Designing a minibinder for a SufE family protein

The target is a SufE family protein from a Flavobacteriales bacterium.

Target sequence: MTANKTIAQAQQEVVDEFALFSDWQDRYEHLIELGKDLPLIAPEKKTEENIVRGCQSRVWLNAEQKNGLVHFTADSDAMITKGLIALLVRVLNDRTPQEILETPLTFIDTIGLREHLSPNRSNGLSAMMDQMKRYALAYSGGGGGPPPPRPPPPPPAPPPPPPPQS

Starting binder sequence: SRRERYEYLKRAVLLVYAFVYEDIMDPAKEIVEKLRRLFAEEGPGPGEEEIRRIVERFARIVERRMAGEPPTEEDEEFLKYVKYWLETN

The two are predicted to dock like this:
Amino acid sequence: MTANKTIAQAQQEVVDEFALFSDWQDRYEHLIELGKDLPLIAPEKKTEENIVRGCQSRVWLNAEQKNGLVHFTADSDAMITKGLIALLVRVLNDRTPQEILETPLTFIDTIGLREHLSPNRSNGLSAMMDQMKRYALAYSGGGGGPPPPRPPPPPPAPPPPPPPQS
Amino acid sequence: SRRERYEYLKRAVLLVYAFVYEDIMDPAKEIVEKLRRLFAEEGPGPGEEEIRRIVERFARIVERRMAGEPPTEEDEEFLKYVKYWLETN
Repeated sequence: MTANKTIAQAQQEVVDEFALFSDWQDRYEHLIELGKDLPLIAPEKKTEENIVRGCQSRVWLNAEQKNGLVHFTADSDAMITKGLIALLVRVLNDRTPQEILETPLTFIDTIGLREHLSPNRSNGLSAMMDQMKRYALAYSGGGGGPPPPRPPPPPPAPPPPPPPQS
Repeated sequence: SRRERYEYLKRAVLLVYAFVYEDIMDPAKEIVEKLRRLFAEEGPGPGEEEIRRIVERFARIVERRMAGEPPTEEDEEFLKYVKYWLETN
């Protein structure tokens, strides 16, 4: 058995990365860059059933279980929100359901992220975390299946414009 | 230096756009205030007057959003224009 990075170690790596930046403008830029590395949900899985409830922005989240590990893919139509789900996926991806359920995600508070988000973004972050834990619960053999879908989300914010071509 | 101001402006456009559309107005206001300071005096070189107009338009967009006004289609088009302008200049 090769030693894998634990959720605690993955959280510490995020803490160390954000500590390299001297102000929150740089940290927001880093967050947007992390969104570009997000394991993207397949287009055919961008369905209403896969939308995370409680987010103002549109977030799709899918989970699969591979060899006892939960694998998440996601996308969002908003740059900050995409960075937020990318952080969560980076920390929680390819973990056992039990690891996901048992480990608190303290890094959010350690890097001061909640204090620099609006209440709506902070609530959306909690909703994404809750949904990922619901997937983990479903894969832990709870037998009840995923919770029923919630009502459709509000309309998304417009996407940023595409960059100009060279 | 001029280069440092323009690099900050490129970063700021991206962040202001994201913050306006994700309703994160306090950081957007802070960025606009810093842009106002960086471009308060006319600098030598092409486009400085246009940049000051861009910064003042950002300020108005953020102030209207902080006052509860929804974003307009004109605001959206302006932000797209600025991103293109900076990437071609």

All structures and outcomes here are computed, so each verdict rests on a predicted interface and none on a laboratory measurement.

1. What does F19W+K80R do to the starting design?

Prediction: The modelled interaction gets much weaker. Binder F19, in helix 1, originally rests against target Y28 and I80, while K80, in helix 4, touches target P161. The variant has no reliable placement on the target. Tryptophan may be too bulky for the phenylalanine's space, although the two substitutions cannot be judged separately. The starting design remains the working design.

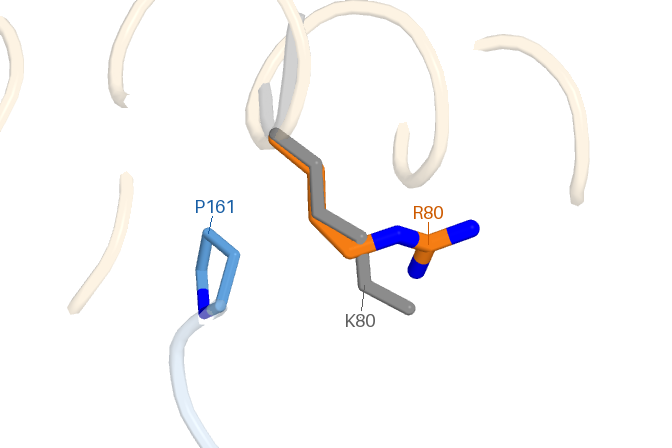
K80R near target P161, with the variant laid onto the earlier pose; the old side chain is gray, the new one orange and target residues blue. These views use one predicted model apiece and draw its polar contacts as dashes; the text follows the consensus of the predictions, so the two can differ.

2. How does the binder respond to E22R+Y84V?

Prediction: Computed binding drops sharply, and the complex becomes uncertain. Binder E22, in helix 1, forms a salt bridge with target R121 and hydrogen bonds to T81 and the backbone of M79, I80 and T81. Arginine would put a positive charge where a carboxylate fits well. Y84V also shrinks a helix 4 residue that lies against target P163 and P164. Neither substitution is kept.

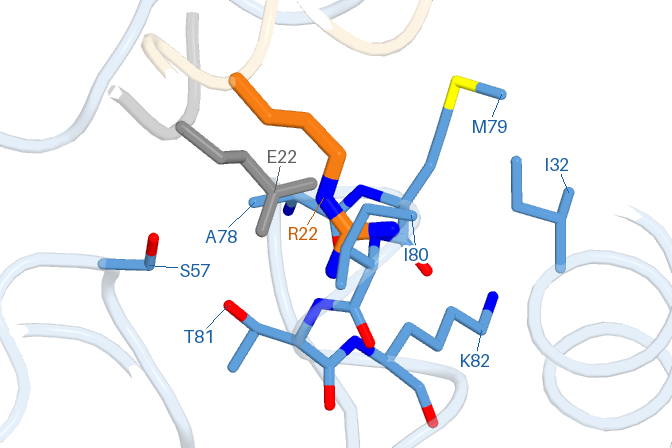
E22R overlaid on the earlier pose, with target residues including S57, M79, I80 and T81.

3. What follows from L15Y+E76L?

Prediction: The modelled interaction is far weaker. Binder L15, in helix 1, nestles among Q25, Y28 and E29 on a target helix, whereas E76, in helix 4, has no lasting contact. With no dependable pose for the variant, crowding by the larger tyrosine is a plausible but unconfirmed cause. The working design is unchanged.

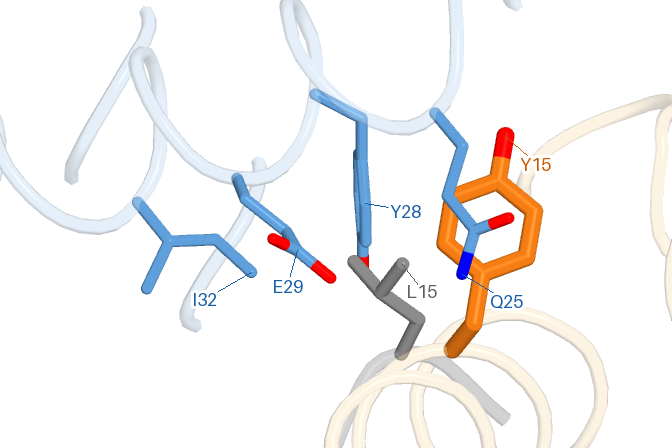
L15Y with target Q25, Y28, E29 and I32.

4. What about L15K+K80M?

Prediction: Computed binding goes down steeply, leaving no trustworthy pose. Lysine might seem a partner for target E29, but it replaces a branched, nonpolar side chain that also covers Y28. Alongside variant 3, this suggests that position 15 favors leucine's shape and hydrophobicity. K80M, at the contact with target P161, could also contribute. Both are dropped.

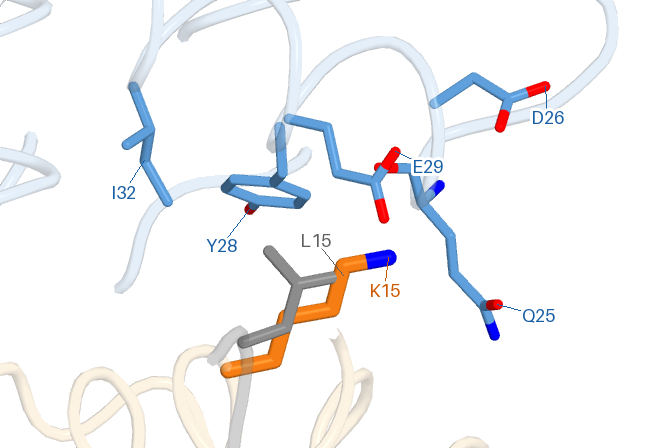
L15K placed on the earlier pose, among target Q25, D26, Y28, E29 and I32.

5. How does L14V+P27L fare?

Prediction: The modelled interaction gets much stronger. In binder helix 2, P27 only grazes target Y28, but L27 lies against both W24 and Y28. In helix 1, L14 presses on target M79, while the smaller V14 just brushes I32 and M79. The binder shifts, and its Y21 meets target A78. Leucine's better coverage of the aromatic rings is a likely explanation, though the gain belongs to the pair. This becomes the working design.

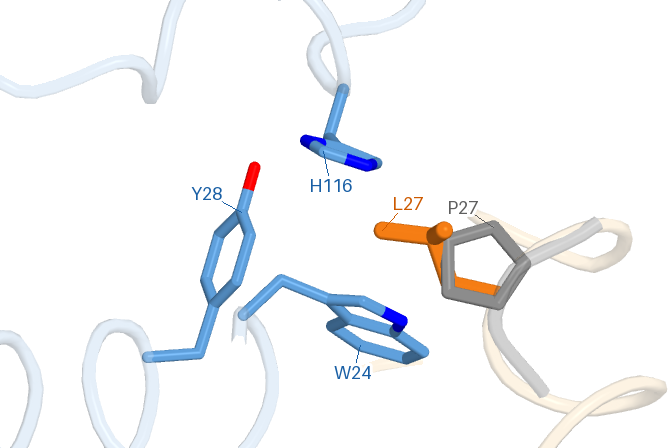
P27L with target W24, Y28 and H116, the old binder laid onto the new pose.

6. What happens with A18H+F19Y, at adjacent positions in helix 1?

Prediction: Computed binding falls a long way. In the working design, binder A18 sits against target M79 and I80, and F19 against W24, Y28 and I80. The variant loses any clear placement. Both substitutions add bulk and polarity at a largely nonpolar patch, which may prevent a close fit. They are not carried forward.

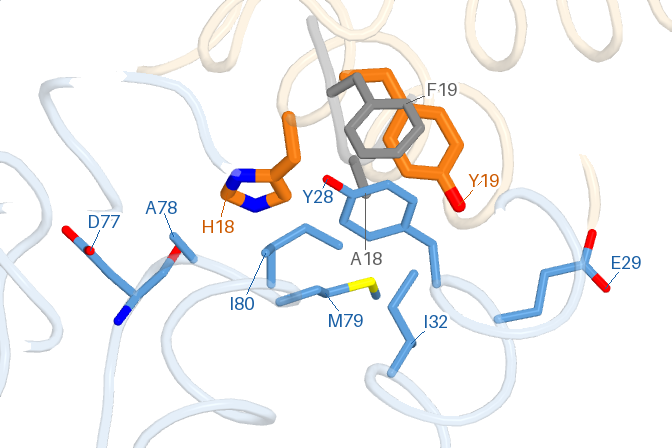
A18H+F19Y with target residues including Y28, M79 and I80.

7. Where does L15F+Y17L lead?

Prediction: It leads to a much weaker modelled interaction, with no credible pose. Phenylalanine keeps binder position 15 nonpolar but may fit poorly among target Q25, Y28 and E29, so hydrophobicity alone may not suffice. Y17L simultaneously removes a helix 1 ring that leans on target M79. The working design stands.

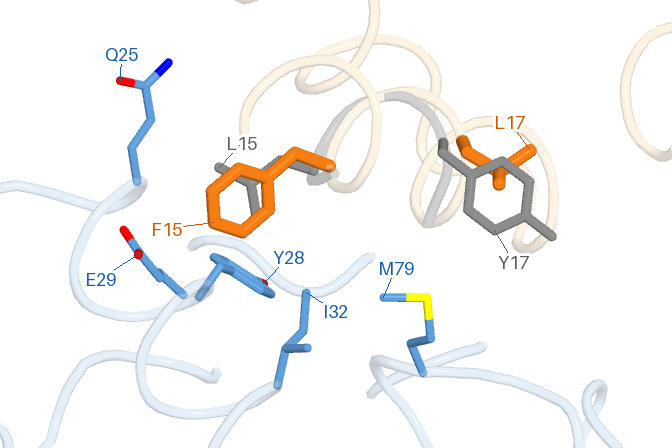
L15F+Y17L with target Q25, Y28, E29, I32 and M79.

8. What is the effect of A18F+F19W?

Prediction: Computed binding goes far down, and the binder cannot be placed with confidence. Two larger rings now have to occupy the space beside target W24, Y28, M79 and I80. As in variant 6, overfilling is a reasonable inference, since alanine lets a helix approach more closely than an aromatic residue does. A18 and F19 stay.

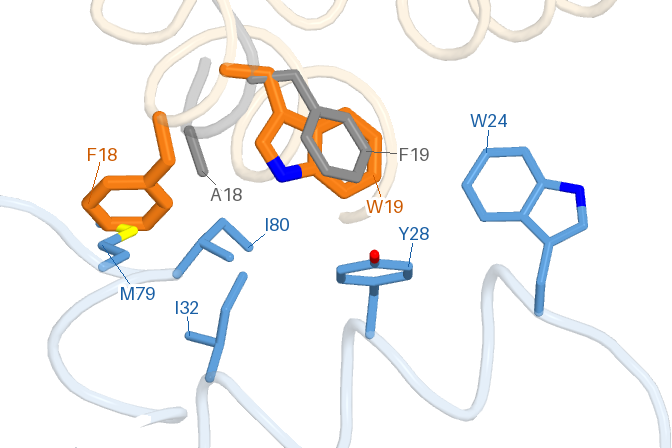
A18F+F19W superimposed on the earlier pose, with target W24, Y28, I32, M79 and I80.

9. How does F19Y+E22N compare with the working design?

Prediction: The modelled interaction weakens greatly, and its geometry is unresolved. Asparagine can form hydrogen bonds, but it is shorter than glutamate and uncharged. It cannot replace binder E22's salt bridge to target R121 and may not reach the M79 to T81 backbone. F19Y also brings a hydroxyl to the aromatic patch. The pair is set aside.

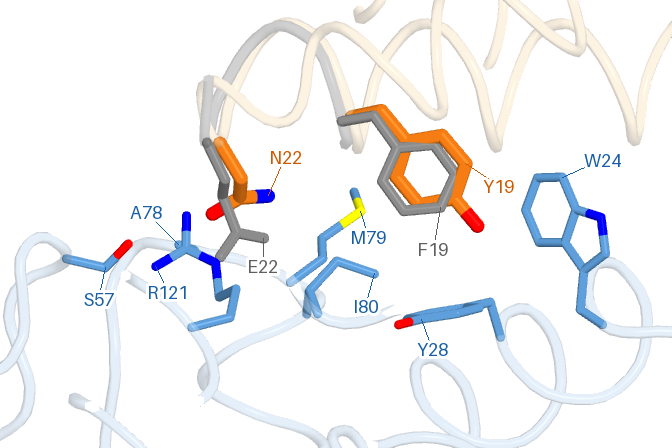
F19Y+E22N on the earlier pose, with target residues including W24, Y28, I80 and R121.

10. What comes of F19L+E22P?

Prediction: A large loss in computed binding results, again without a reliable pose. Proline lacks the carboxylate that engages target T81 and R121, and it can distort binder helix 1. Leucine offers target W24 and Y28 less surface than phenylalanine does. Either could be responsible, and neither is kept.

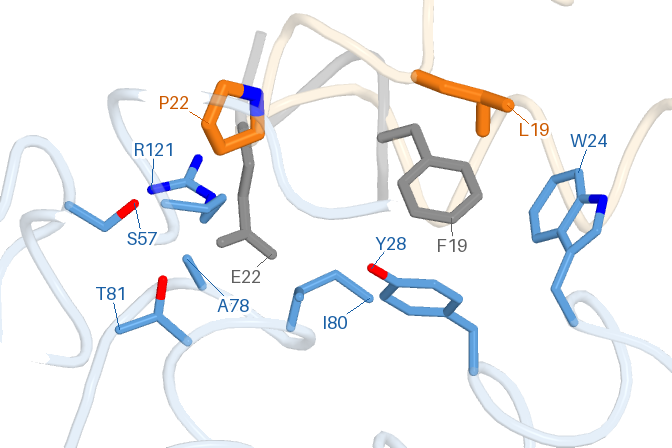
F19L+E22P laid onto the earlier pose, with target residues including W24, Y28, T81 and R121.

11. What does I31Y+K80A change?

Prediction: Computed binding goes up. Binder I31, in helix 2, touches target W24 and Q25. Y31 gives up W24 but keeps Q25 and adds a hydrogen bond to its backbone, which may account for the gain. Position 80 has no persistent contact before or after the substitution. Elsewhere, binder Y8 settles against target Q25, while binder R11 loses its salt bridge to target D26. Both substitutions join the working design.

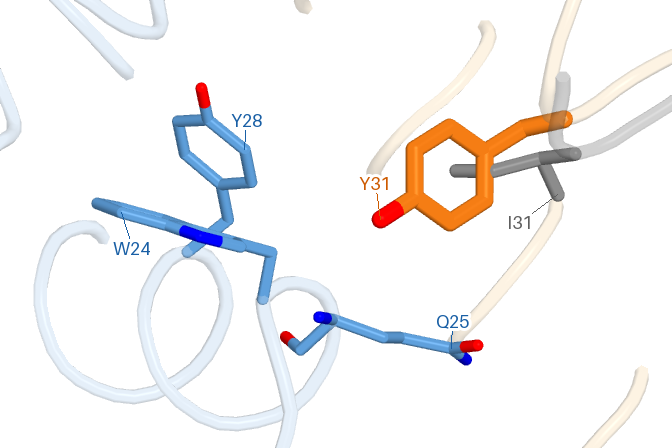
I31Y with target W24, Q25 and Y28.

12. What happens with Y21F+P44L?

Prediction: The modelled interaction becomes much weaker. Binder Y21, in helix 1, rests on target loop residues D77 and A78, whereas F21 holds no consistent contact and the binder adopts a different pose. The tyrosine hydroxyl may suit this partly polar spot. Position 44 makes no regular target contact in either design, but replacing a loop proline could affect the binder's own shape. The variant is discarded.

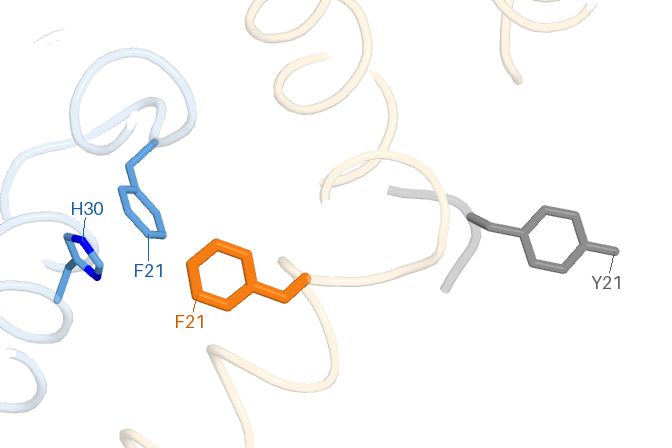
Binder Y21F with the target's F21 and H30, the old binder laid onto the new pose.

13. How does R11L+V14Q, both in helix 1, turn out?

Prediction: Computed binding is about the same. Binder L11 still touches target E29 but cannot make arginine's salt bridge. Q14 reaches target I32 and M79 more fully than V14 does, and the pose shifts. A loss and a gain may cancel, or neither may matter much. The working design retains R11 and V14.

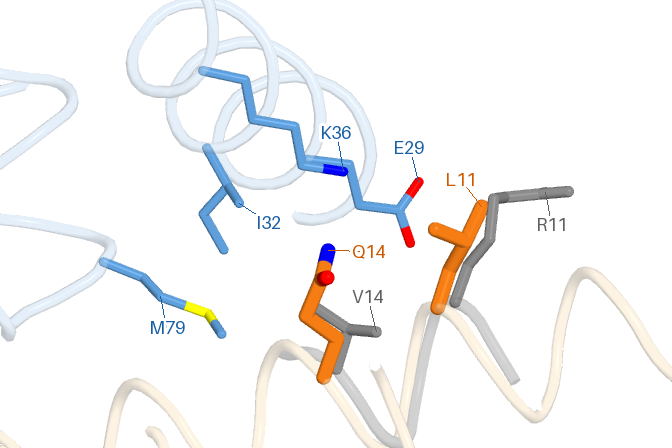
R11L+V14Q with target E29, I32, K36 and M79.

14. What does D26K+L27V do in helix 2?

Prediction: The modelled interaction is greatly weakened, and the contacts do not readily explain why. Binder position 26 has no stable target contact with either charge, V27 touches target Y28 as L27 does, and binder Y21 even gains a hydrogen bond to target D77. Valine's shorter reach and lower helix propensity, or the charge reversal, might be responsible. Neither substitution is adopted.

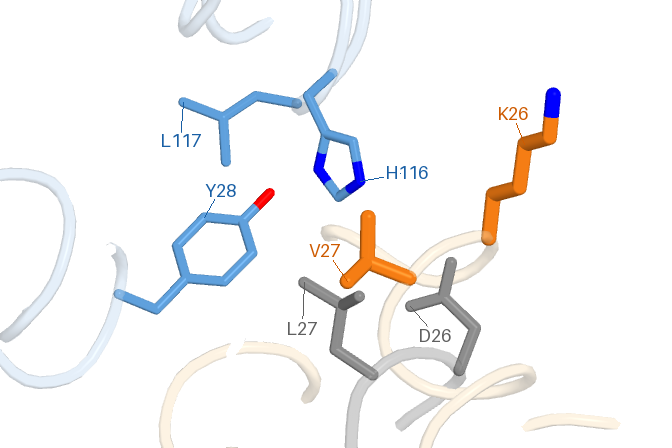
D26K+L27V with target Y28, H116 and L117.

15. What is the result of A12L+E76R?

Prediction: The modelled interaction gets stronger. In binder helix 1, A12 hardly reaches target Q25, while L12 fits against it. In helix 4, R76 meets Q165 in the target's proline-rich tail, where E76 has no sustained contact. Binder Y21 also picks up target P164. Both longer side chains appear to extend the interface, and their shares cannot be separated. The working design takes both.

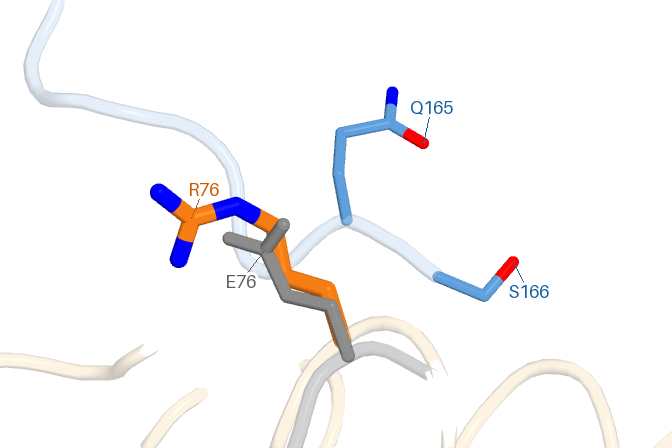
E76R with target Q165 and S166.

16. What follows from L27P+R76I?

Prediction: Computed binding goes down heavily, and no convincing pose remains. Proline replaces the binder leucine that covers target Y28, while isoleucine lacks the length and polar tip of the arginine beside target Q165. The result fits the preference for L27 suggested by variants 5 and 14, without isolating it. The working design keeps L27 and R76.

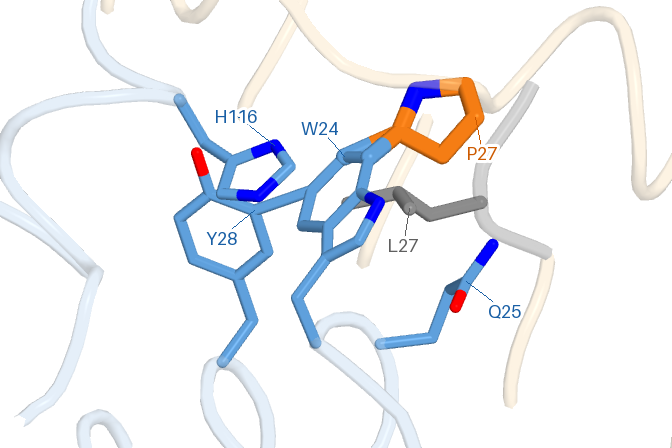
L27P with target W24, Q25, Y28 and H116.

The best design overall is variant 15, which carries A12L+L14V+P27L+I31Y+E76R+K80A. Its predicted binding is much stronger than that of the starting design, and its interface is modelled with confidence.

Final binder sequence: SRRERYEYLKRLVVLVYAFVYEDIMDLAKEYVEKLRRLFAEEGPGPGEEEIRRIVERFARIVERRMAGEPPTEEDREFLAYVKYWLETN

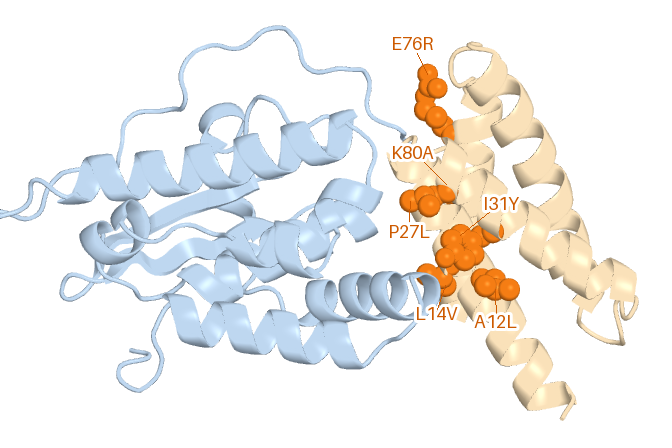
The final complex, with the target pale blue, the binder pale orange and side chains that differ from the start as orange spheres.

What does this target want from a binder? The predictions favor a close, nonpolar fit over target Y28, M79 and I80, supplied by leucine at binder positions 15 and 27, a small alanine at 18 and phenylalanine at 19. Beside these, they favor glutamate at 22, which pairs with target R121 and hydrogen bonds to S57, T81 and the M79 to T81 backbone. Binder tyrosines at 17 and 21 cover target M79 and the D77 and A78 loop, respectively.

Target Q25 is another focus, surrounded by binder Y8, L12, Y31 and K34, which combine packing with hydrogen bonds. Binder R11 forms salt bridges with target D26 and E29 in the final model, yet positions 11 and 14 appear tolerant of change. Binder R76 and A80 meet the target's tail, a less certain foothold because such termini are often flexible.

The predictions argue against aromatic or charged residues at binder position 15, extra bulk at 18, replacing F19 or Y21, losing the carboxylate at 22, and proline or valine at 27. Since every variant carries two substitutions, these preferences are inferred from pairs, with the most repeated support at positions 15, 19, 22 and 27.